# Changes to a nanobody against orotate phosphoribosyltransferase

The target is orotate phosphoribosyltransferase from Candidatus Cloacimonadota, possibly a single domain of it: MEDKMEEITLITIATYTNPFEAELAKGLLEDSGFHPNLLNERIMSMYASIAGDMYKIELQVPENEEKDAKELLTGLEDSDYVTRILKDEGALLEGHFQLTSGKHSNQYIEKARILQNPAAAHNLCKRLAKRLAEYEFEAIISPAYGAIALGFETAYLMGKNFVFTQRKEGEMIIRNGFDLSRMHKIVIVEDILTTGGSIQEVISCVQNKGLEVVVIGILIDRSGGNIEFPVPLESLLCLEIPAYERENCDACKQNIPLEIPGSSDK

The starting nanobody, numbered sequentially along its chain, is: QVQLVESGGGLVRPGGSLRLSCAASGSVLSFLLSGWYRQAPGKQRELVARIIGSSRTYYADSVKGRFTISRDNAKNAVYLQMNSLKPEDTAVYYCNALDGFLGSQLYWGQGTQVTVSS

In silico complex, binder last:
């Protein structure tokens, strides 16, 4: 028998000024299989009645849990923020929709509602930029048209050059007017990942130009997580819209008019 | 209203295999975290395996190399493949999942019994 007492080093992964938020995060981590600790929990209770949000509460985990716990908390924060934007901008629509697959859904994401609000788009790009900050690259490349505004804003926030690809006669290309000579490593930015076909074409296009893709950044991953790329994928929200065959669609049974959103304009 | 339902438990001989399934129903389609826990009689519930996002996995030392967690987001399901089962793996197995859409809620299943006995 070789029982060893392991020294447990606690690492601070977040700080709070609101004691209720700290207790919620701790509880969520505990229920998710982590071993969190709050520093100054006793003092926090006394100071919350007197000082309110004037002090800091440190949320800590064992060192071996740091990376996963941070990933979870960051994912929750970003997911919460993107979800709130979808709701506040009216981008999550309820109704009876035909998806590009031909299946029906009672929900639809209208990304144009996000893009028409530059402040919302800017804040989403700030969060995406934070995710991309650990990677070394010279430029962001996005496919036209839906991703141009988000790719440009993210590049601006990160101090990087920006290039976009477009289709010409069915082929994904970069126009000759762009100067690629000072680029080697690049990041692909896309707004919504569905099938991944466009991103795979962008990867092929930039590789044929002698460029290296180091990471793909997206706002909303709707792929169901079933698409693998040869590089890492960073997303702010992973979401799958419910999809029903016509025979199983309650809205069809209720004779609710079917809408076909304009995704073909992309 | 999300409901998690485990299935695939049962009685198996030592060295055997089982595949547990955890299916989600309702309007929630995105989970940031999914996990499998087990609770043997008279013991505390313990984490067996966890998956964060699409690929970040964790396994308890007692099951590393024998168990594999995976998920199928299109089916809104999480799986636990259990190989080389031992009597000490006998427990009620629970799945959980953390919803990242429309609020942060943790959901639990009702549990499925796994018994490893000769």
């Amino acid at each position: 028998m070789e029982d060893k007492m392991e020294e447990i080093t606690l690492i601070t992964i977040a700080t709070y000024t609101n004691p209720f938020e700290a207790e919620l995060a701790k509880g969520l981590l505990e229920d998710s299989g982590f071993h969190p600790n709050l520093l100054n929990e006793r003092i926090m209770s006394m100071y919350a009645s007197i000082a309110g949000d004037m002090y800091k509460i440190e949320l800590q985990v064992p060192e071996n849990e740091e990376k996963d716990a941070k990933e979870l908390l960051t994912g929750l924060e970003d997911s919460d923020y993107v979800t709130r934007i979808l709701k506040d901008e009216g981008a999550l629509l309820e109704g009876h929709f035909q998806l590009t697959s031909g299946k029906h859904s009672n929900q639809y994401i209208e990304k144009a509602r996000i893009l028409q609000n530059p402040a919302a788009a800017h804040n989403l790009c700030k969060r995406l930029a934070k995710r991309l900050a650990e990677y070394e690259f010279e430029a962001i490349i996005s496919p036209a048209y839906g991703a141009i505004a988000l790719g440009f804003e993210t590049a601006y926030l990160m101090g990087k050059n920006f290039v976009f690809t477009q289709r010409k006669e069915g082929e994904m290309i970069i126009r000759n007017g762009f100067d690629l000579s000072r680029m080697h490593k690049i990041v692909i930015v896309e707004d919504i990942l569905t099938t991944g076909g466009s991103i795979q074409e962008v990867i092929s296009c930039v590789q044929n130009k002698g460029l290296e893709v180091v990471v793909i950044g997206i706002l909303i991953d709707r792929s169901g997580g079933n698409i693998e790329f040869p590089v890492p994928l960073e997303s702010l929200l992973c979401l799958e819209i419910p999809a029903y065959e016509r025979e199983n669609c309650d809205a069809c049974k209720q004779n609710i008019p079917l809408e076909i959103p304009g995704s073909s304009d992309k | 209203q999300v409901q998690l339902v485990e299935s695939g438990g049962g009685l198996v001989r030592p060295g055997g295999s089982l595949r547990l399934s955890c299916a989600a129903s309702g309007s929630v389609l995105s989970f940031l975290l999914s996990g499998w826990y087990r609770q043997a009689p008279g013991k505390q519930r313990e984490l067996v395996a966890r998956i964060i996002g699409s690929s970040r996995t964790y396994y308890a030392d007692s099951v590393k190399g024998r168990f594999t967690i995976s998920r199928d987001n299109a089916k809104n399901a999480v799986y636990l493949q259990m190989n080389s089962l031992k009597p000490e793996d006998t427990a009620v197995y629970y799945c959980n999942a953390l919803d990242g859409f429309l609020g942060s809620q943790l959901y639990w299943g009702q549990g499925t019994q796994v018994t490893v006995s000769s």

Every structure and effect described here comes from computational prediction, and none has been measured.

## Trial 1: Arg56Lys

In the Arg56Lys variant, the predicted interaction with the target is greatly weakened. Arg56, in the binder's CDR2, forms a salt bridge with target Asp68 and lies against both that residue and the like-charged Lys67. With lysine, the complex cannot be modelled with confidence. The charge is unchanged, so arginine's longer reach and broad guanidinium group may be what suits this spot. The starting sequence remains the working design.

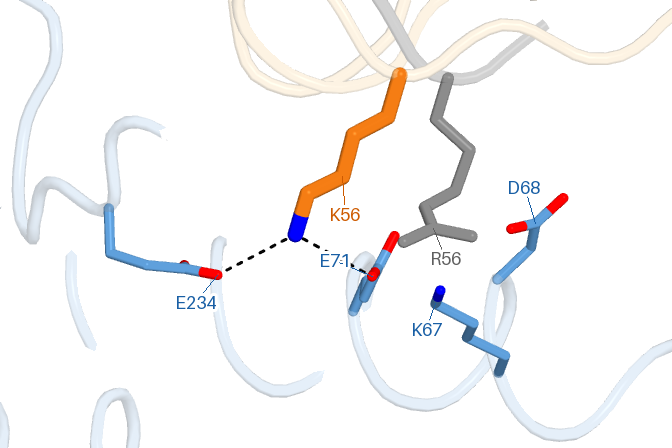
Arg56Lys near target Lys67, Asp68 and Glu71, with the old side chain in gray, the new one in orange and target residues in blue. Dashes in these pictures mark polar contacts in a single prediction; the text follows the consensus of the predictions, so the two can differ.

## Trial 2: Leu106Tyr

Against the target, the Leu106Tyr form is predicted to perform far worse than the working design. Leu106, in CDR3, rests against Asp31 on a target helix. The tyrosine variant has no reliable binding position, perhaps because the longer, rigid ring does not fit where leucine does. Leu106 stays.

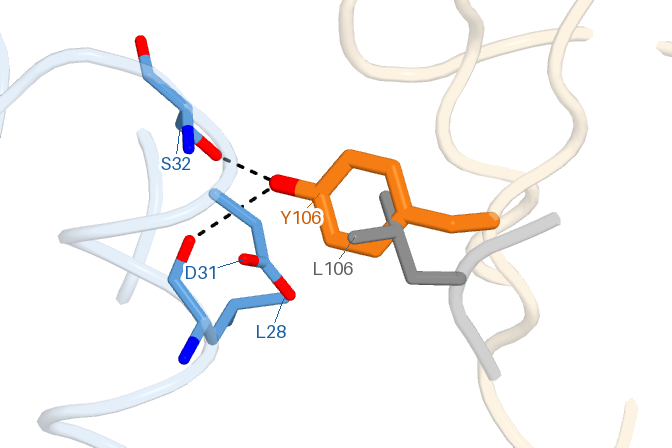
Leu106Tyr beside target Leu28, Asp31 and Ser32.

## Trial 3: Ile52Leu and Gly53Lys

Predicted affinity for the variant with Ile52Leu and Gly53Lys goes up. In CDR2, Ile52 touches target Asp68, whereas Leu52 reaches Glu71 as well. Gly53 has no consistent partner, but Lys53 hydrogen-bonds to target Ser235.

The neighbours adjust too. Binder Ser54 gains hydrogen bonds to target Glu71 through its backbone and side chain, and binder Arg50 gains one to the backbone of target Gly33. Binder Arg56 stops packing against Asp68 but keeps the salt bridge. The loop seems to settle better against this acidic helix, though neither change can be credited alone. Both enter the working design.

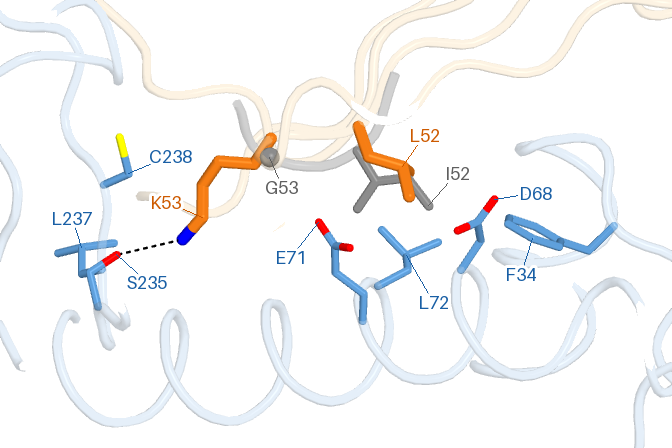
Ile52Leu and Gly53Lys with target residues including Asp68, Glu71 and Ser235.

## Trial 4: Leu33Trp and Arg50His

In the variant with Leu33Trp and Arg50His, the modelled interaction is severely weakened. Leu33, in CDR1, sits against target Ser32 and Leu72. Arg50, in CDR2, hydrogen-bonds to the backbone of target Ser32 and Gly33, lies on Phe34 and forms a salt bridge with Asp68.

No dependable arrangement emerges for the variant. Tryptophan may crowd the site, and the shorter, mostly neutral histidine is unlikely to replace arginine's bonds. Either could be responsible, and neither is kept.

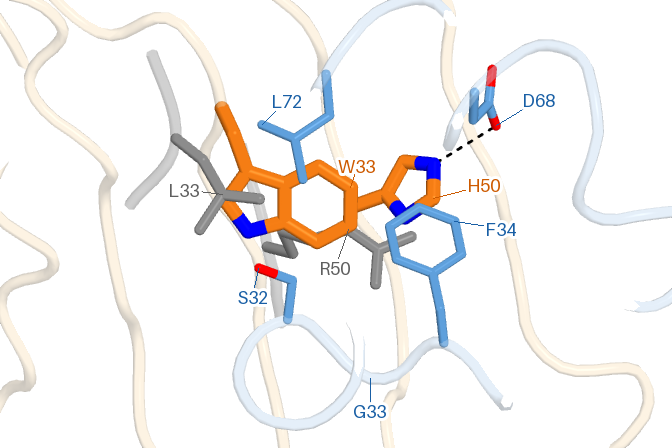
Leu33Trp and Arg50His among target Ser32, Gly33, Phe34, Asp68 and Leu72.

## Trial 5: Leu102Trp

Against the target, the Leu102Trp form is expected to perform on a par with the working design. Leu102, in CDR3, lies against Thr83 and Lys87 on a target helix. Tryptophan gives up those contacts and only grazes target Gln107, while binder Leu98 loses touch with target Leu28. The contacts do not explain why these losses cost so little. The working design keeps leucine.

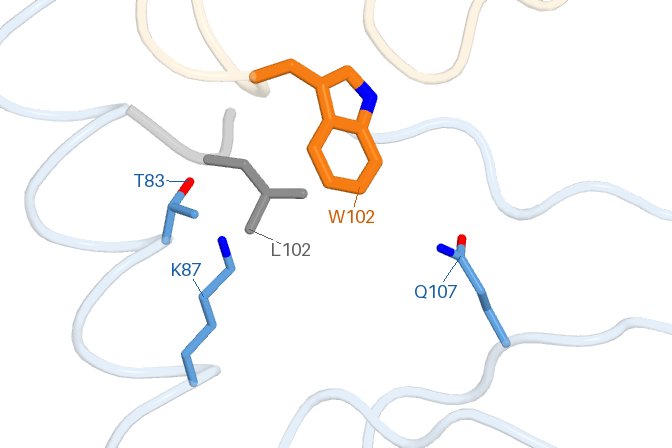
Leu102Trp with target Thr83, Lys87 and Gln107.

## Trial 6: Arg50Phe

Predicted affinity for the Arg50Phe variant drops sharply, and its placement on the target becomes uncertain. A phenyl ring could in principle still lie against target Phe34. It cannot donate hydrogen bonds to the backbone of target Ser32 and Gly33, or pair with Asp68, as arginine does. This isolated change suggests that the site needs a long, charged donor, which also fits the earlier result with histidine. Arg50 is retained.

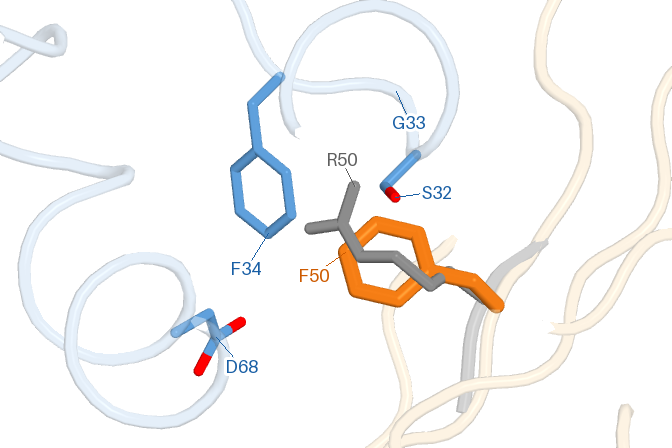
Arg50Phe laid onto the earlier design's pose, near target Ser32, Gly33, Phe34 and Asp68.

## Trial 7: Phe31Arg

In the Phe31Arg variant, the computed interaction is much weaker. Phe31, in CDR1, makes no lasting contact with the target, yet the arginine variant cannot be placed with confidence. No lost contact accounts for this. One possibility is that a hydrophobic side chain here supports the shape of the loop, and a charged one disturbs it. The change is dropped.

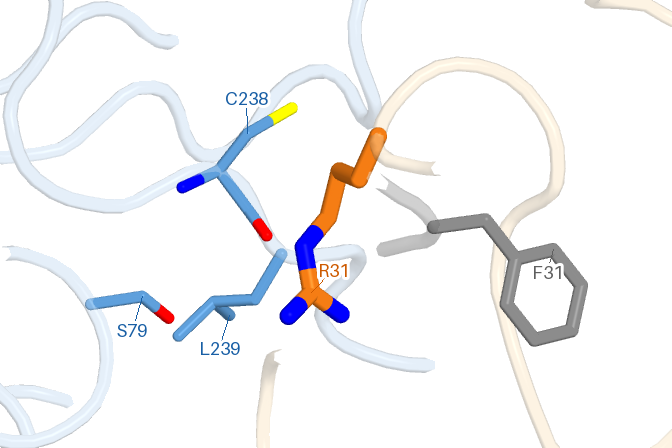
Phe31Arg near target Ser79, Cys238 and Leu239.

## Trial 8: Leu29Ser and Leu98Tyr

Against the target, the form with Leu29Ser and Leu98Tyr is predicted to perform far worse than the working design. Leu29, in CDR1, only brushes target Glu240. Leu98, in CDR3, nestles against a hydrophobic patch made of target Leu28, Leu72 and Leu76.

The variant yields no trustworthy complex. A bulkier ring with a hydroxyl could fit that patch poorly, but the smaller side chain at position 29 may also contribute. Both leucines stay.

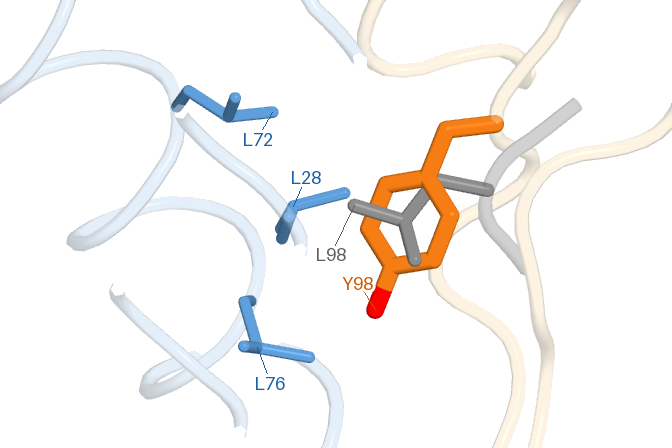
Leu98Tyr beside target Leu28, Leu72 and Leu76.

## Trial 9: Arg56Lys with Leu52 and Lys53 present

Predicted affinity for the Arg56Lys variant goes down, although less steeply than in the starting sequence. Here Arg56 lies along target Lys67 and forms a salt bridge with Asp68. Lys56 keeps the salt bridge and packs against Asp68, but leaves Lys67.

Moving away from a like charge evidently does not make up for losing arginine. Its flat group may cover the helix surface better than a lysine tip. Arg56 remains.

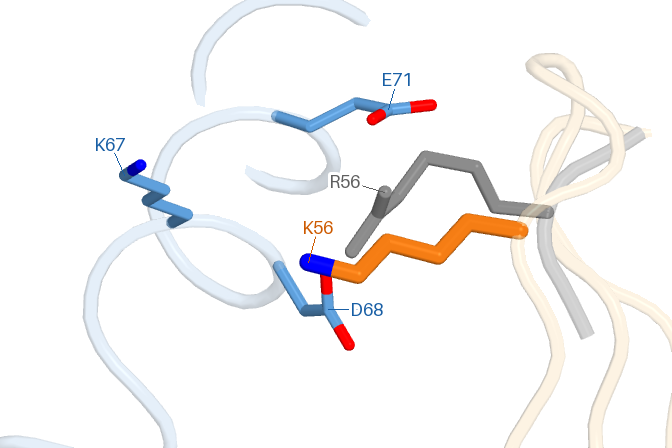
Arg56Lys with target Lys67, Asp68 and Glu71.

## Trial 10: Leu98Asp

In the Leu98Asp variant, the predicted interaction is greatly weakened, with no well-defined binding position. Aspartate would put a short, charged group where leucine meets target Leu28, Leu72 and Leu76. That probably sacrifices hydrophobic contact and strips water from a carboxylate without giving it a partner. Together with the tyrosine-containing variant, this points to a need for a medium-sized, nonpolar side chain. Leu98 is kept.

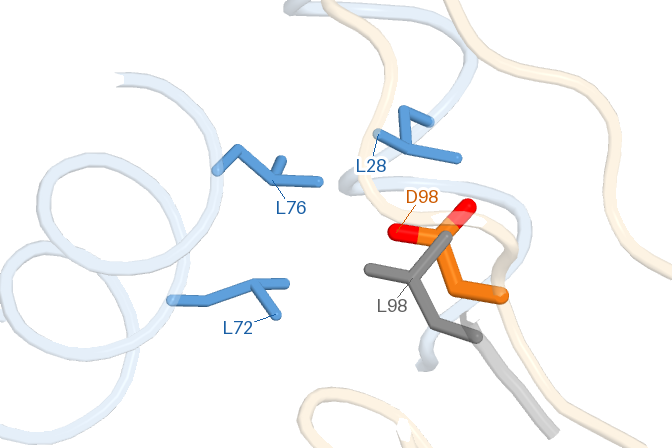
Leu98Asp laid onto the earlier design's pose, beside target Leu28, Leu72 and Leu76.

## Trial 11: Phe31Leu

Against the target, the Phe31Leu form is predicted to perform better than the working design. Phenylalanine has no steady partner, and leucine makes only glancing contact with target Cys238, so the main differences lie elsewhere.

Binder Leu29 gains a backbone-to-backbone hydrogen bond with target Glu240, binder Ser30 bonds to target Ser79, and the backbone of binder Leu102 bonds to target Thr83. Ser30 no longer packs against target Cys238, and binder Lys53 loses its bond to target Ser235. A smaller side chain that stays hydrophobic, unlike arginine, may let CDR1 sit more favorably. Leu31 joins the working design.

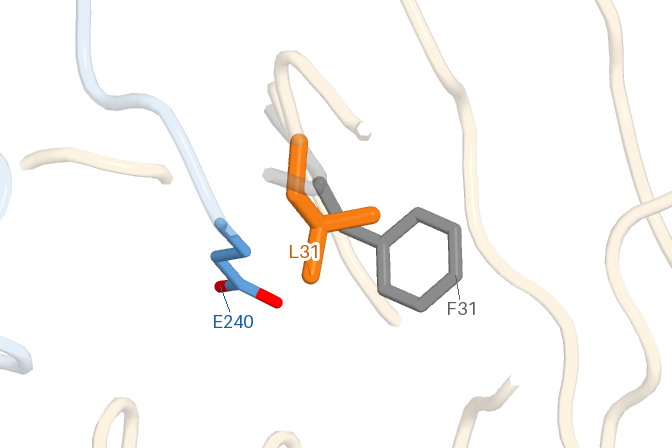
Phe31Leu with target Glu240.

## Trial 12: Leu29His

Predicted affinity for the Leu29His variant rises. Leu29 holds target Glu240 through a hydrogen bond between their backbones. His29 preserves that bond and also lays its side chain against Glu240, while binder Ser30 loses its bond to target Ser79. A polar ring is plausibly a better neighbour than leucine for this acidic loop residue, although no salt bridge is seen. His29 is carried forward.

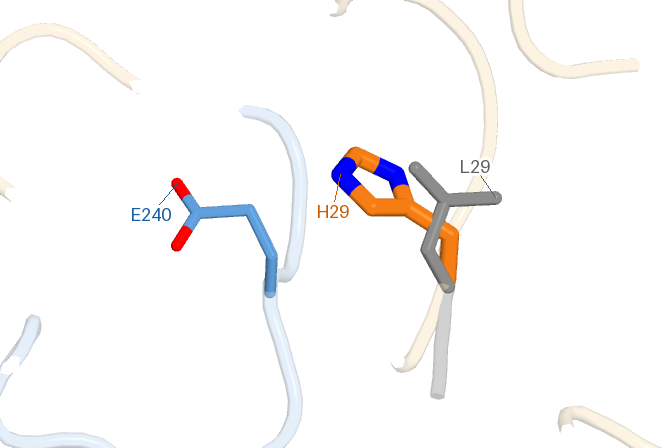
Leu29His beside target Glu240.

## Trial 13: His29Ala and Ser55Gly

In the variant with His29Ala and Ser55Gly, the modelled interaction is weakened. Ala29 loses histidine's packing and backbone bond with target Glu240 and touches Gly225 instead. Position 55, in CDR2, has no consistent target contact as either serine or glycine.

CDR1 appears to shift. Binder Ser27 and Ser30 now meet target Gly224, while binder Val28 leaves target Gln107, Leu239 and Ile241. This exchange may explain the decline, but added flexibility from Gly55 cannot be excluded. Neither change is adopted.

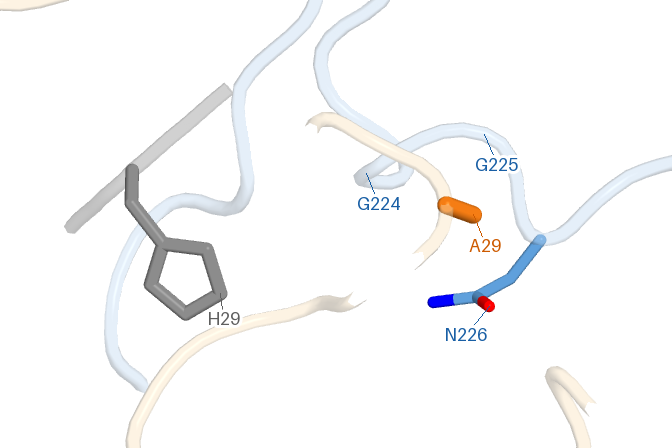
His29Ala near target Gly224, Gly225 and Asn226, with the old binder laid onto the new pose.

## Trial 14: Gly26Ser

Against the target, the Gly26Ser form is expected to perform much worse than the working design. Gly26, at the start of CDR1, skims target Pro242 and Tyr244, whereas serine has no steady contact. Binder Val28 loses target Leu239 and Ile241, and binder Leu102 loses target Arg84.

New contacts from binder Ser27, Leu32 and Lys53, to target Glu240, Leu72 and Ser235 respectively, do not compensate. Glycine may allow a backbone shape that holds Val28 in place. Gly26 stays.

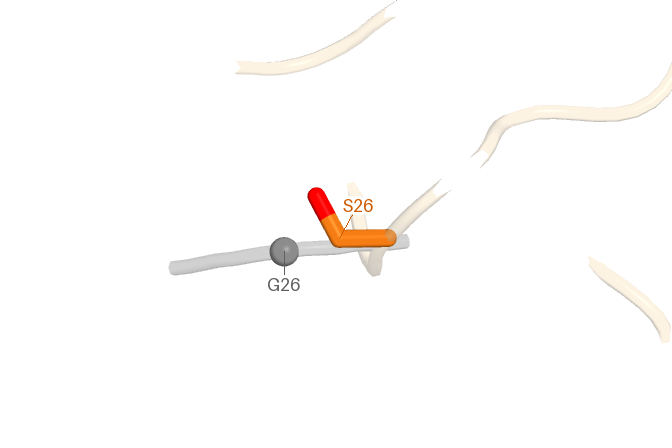
Gly26Ser, with no target residue close enough to be drawn.

## Trial 15: Ser104Pro

Predicted affinity for the Ser104Pro variant stays about the same. Serine and proline both rest against target Leu28, and the backbone of binder Leu102 gains a hydrogen bond to target Arg84. This part of CDR3 seems to tolerate a rigid ring and to have little need for the hydroxyl. The working design retains serine.

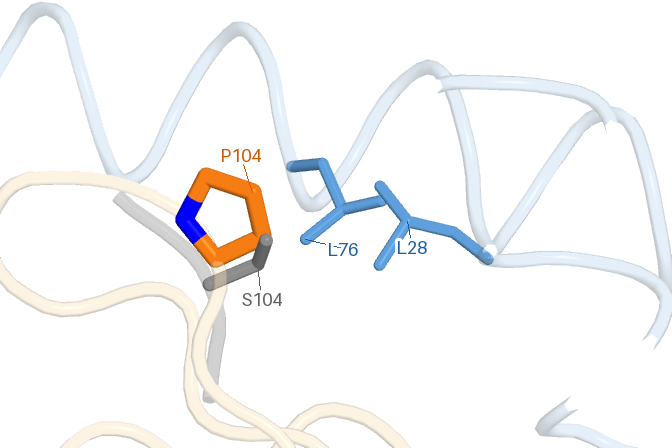
Ser104Pro near target Leu28 and Leu76.

## Trial 16: Asp99Glu

In the Asp99Glu variant, the computed interaction is weakened. Asp99, in CDR3, lightly touches target Leu76, and the longer glutamate finds no steady partner.

The larger differences are in CDR1. Binder His29 gains contact with target Leu239 and a bond to the Glu240 backbone, and binder Ser30 pairs its backbone with that of target Cys238. Binder Val28, however, again loses target Gln107, Leu239 and Ile241. Aspartate may help position the neighbouring loop, though the contacts do not show how. Asp99 is retained.

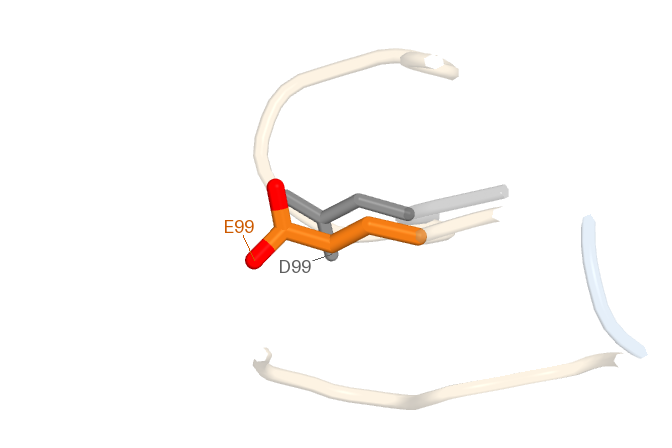
Asp99Glu, with no target residue near enough to be shown.

## The final design

The best design carries Leu29His, Phe31Leu, Ile52Leu and Gly53Lys. It is predicted to bind far better than the starting nanobody, and its interface is modelled with confidence.

Its sequence is: QVQLVESGGGLVRPGGSLRLSCAASGSVHSLLLSGWYRQAPGKQRELVARILKSSRTYYADSVKGRFTISRDNAKNAVYLQMNSLKPEDTAVYYCNALDGFLGSQLYWGQGTQVTVSS

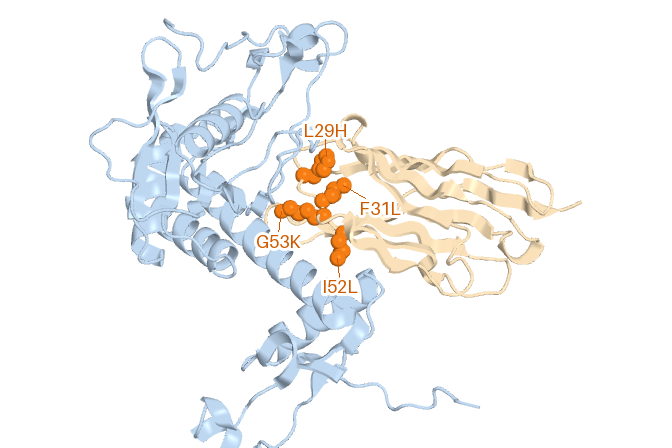
The whole final complex, with the target in pale blue, the binder in pale orange and side chains that differ from the start as orange spheres.

## What this target wants from a binder

The predictions favor nonpolar side chains of moderate size against the target's helices. Binder Leu32, Leu33 and Leu98 cover the surface around target Leu72 and Leu76, and binder Leu106 rests on target Asp31. Binder Phe101, never varied, reaches target Thr83, Leu92 and Leu239.

In CDR2, they favor arginine at position 50, which in the final model bonds to the backbone of target Gly33 and lies on Phe34, and at position 56, paired with target Asp68. Leu52 and Lys53 are favored as a pair, with binder Ser54 bonding to target Glu71.

In CDR1, they favor glycine at 26, leucine at 31 and histidine at 29 against target Glu240. Binder Val28 appears to matter, since every variant seen to pull it off target Leu239 and Ile241 scores worse despite gaining other contacts.

The predictions argue against charge at binder positions 31 and 98, tyrosine at 106, replacing either CDR2 arginine, and even modest changes to Gly26 or Asp99. Larger aromatics at 33 and 98 are suspect, though tried only alongside other changes. Positions 102 and 104 tolerate tryptophan and proline respectively, with no clear predicted gain.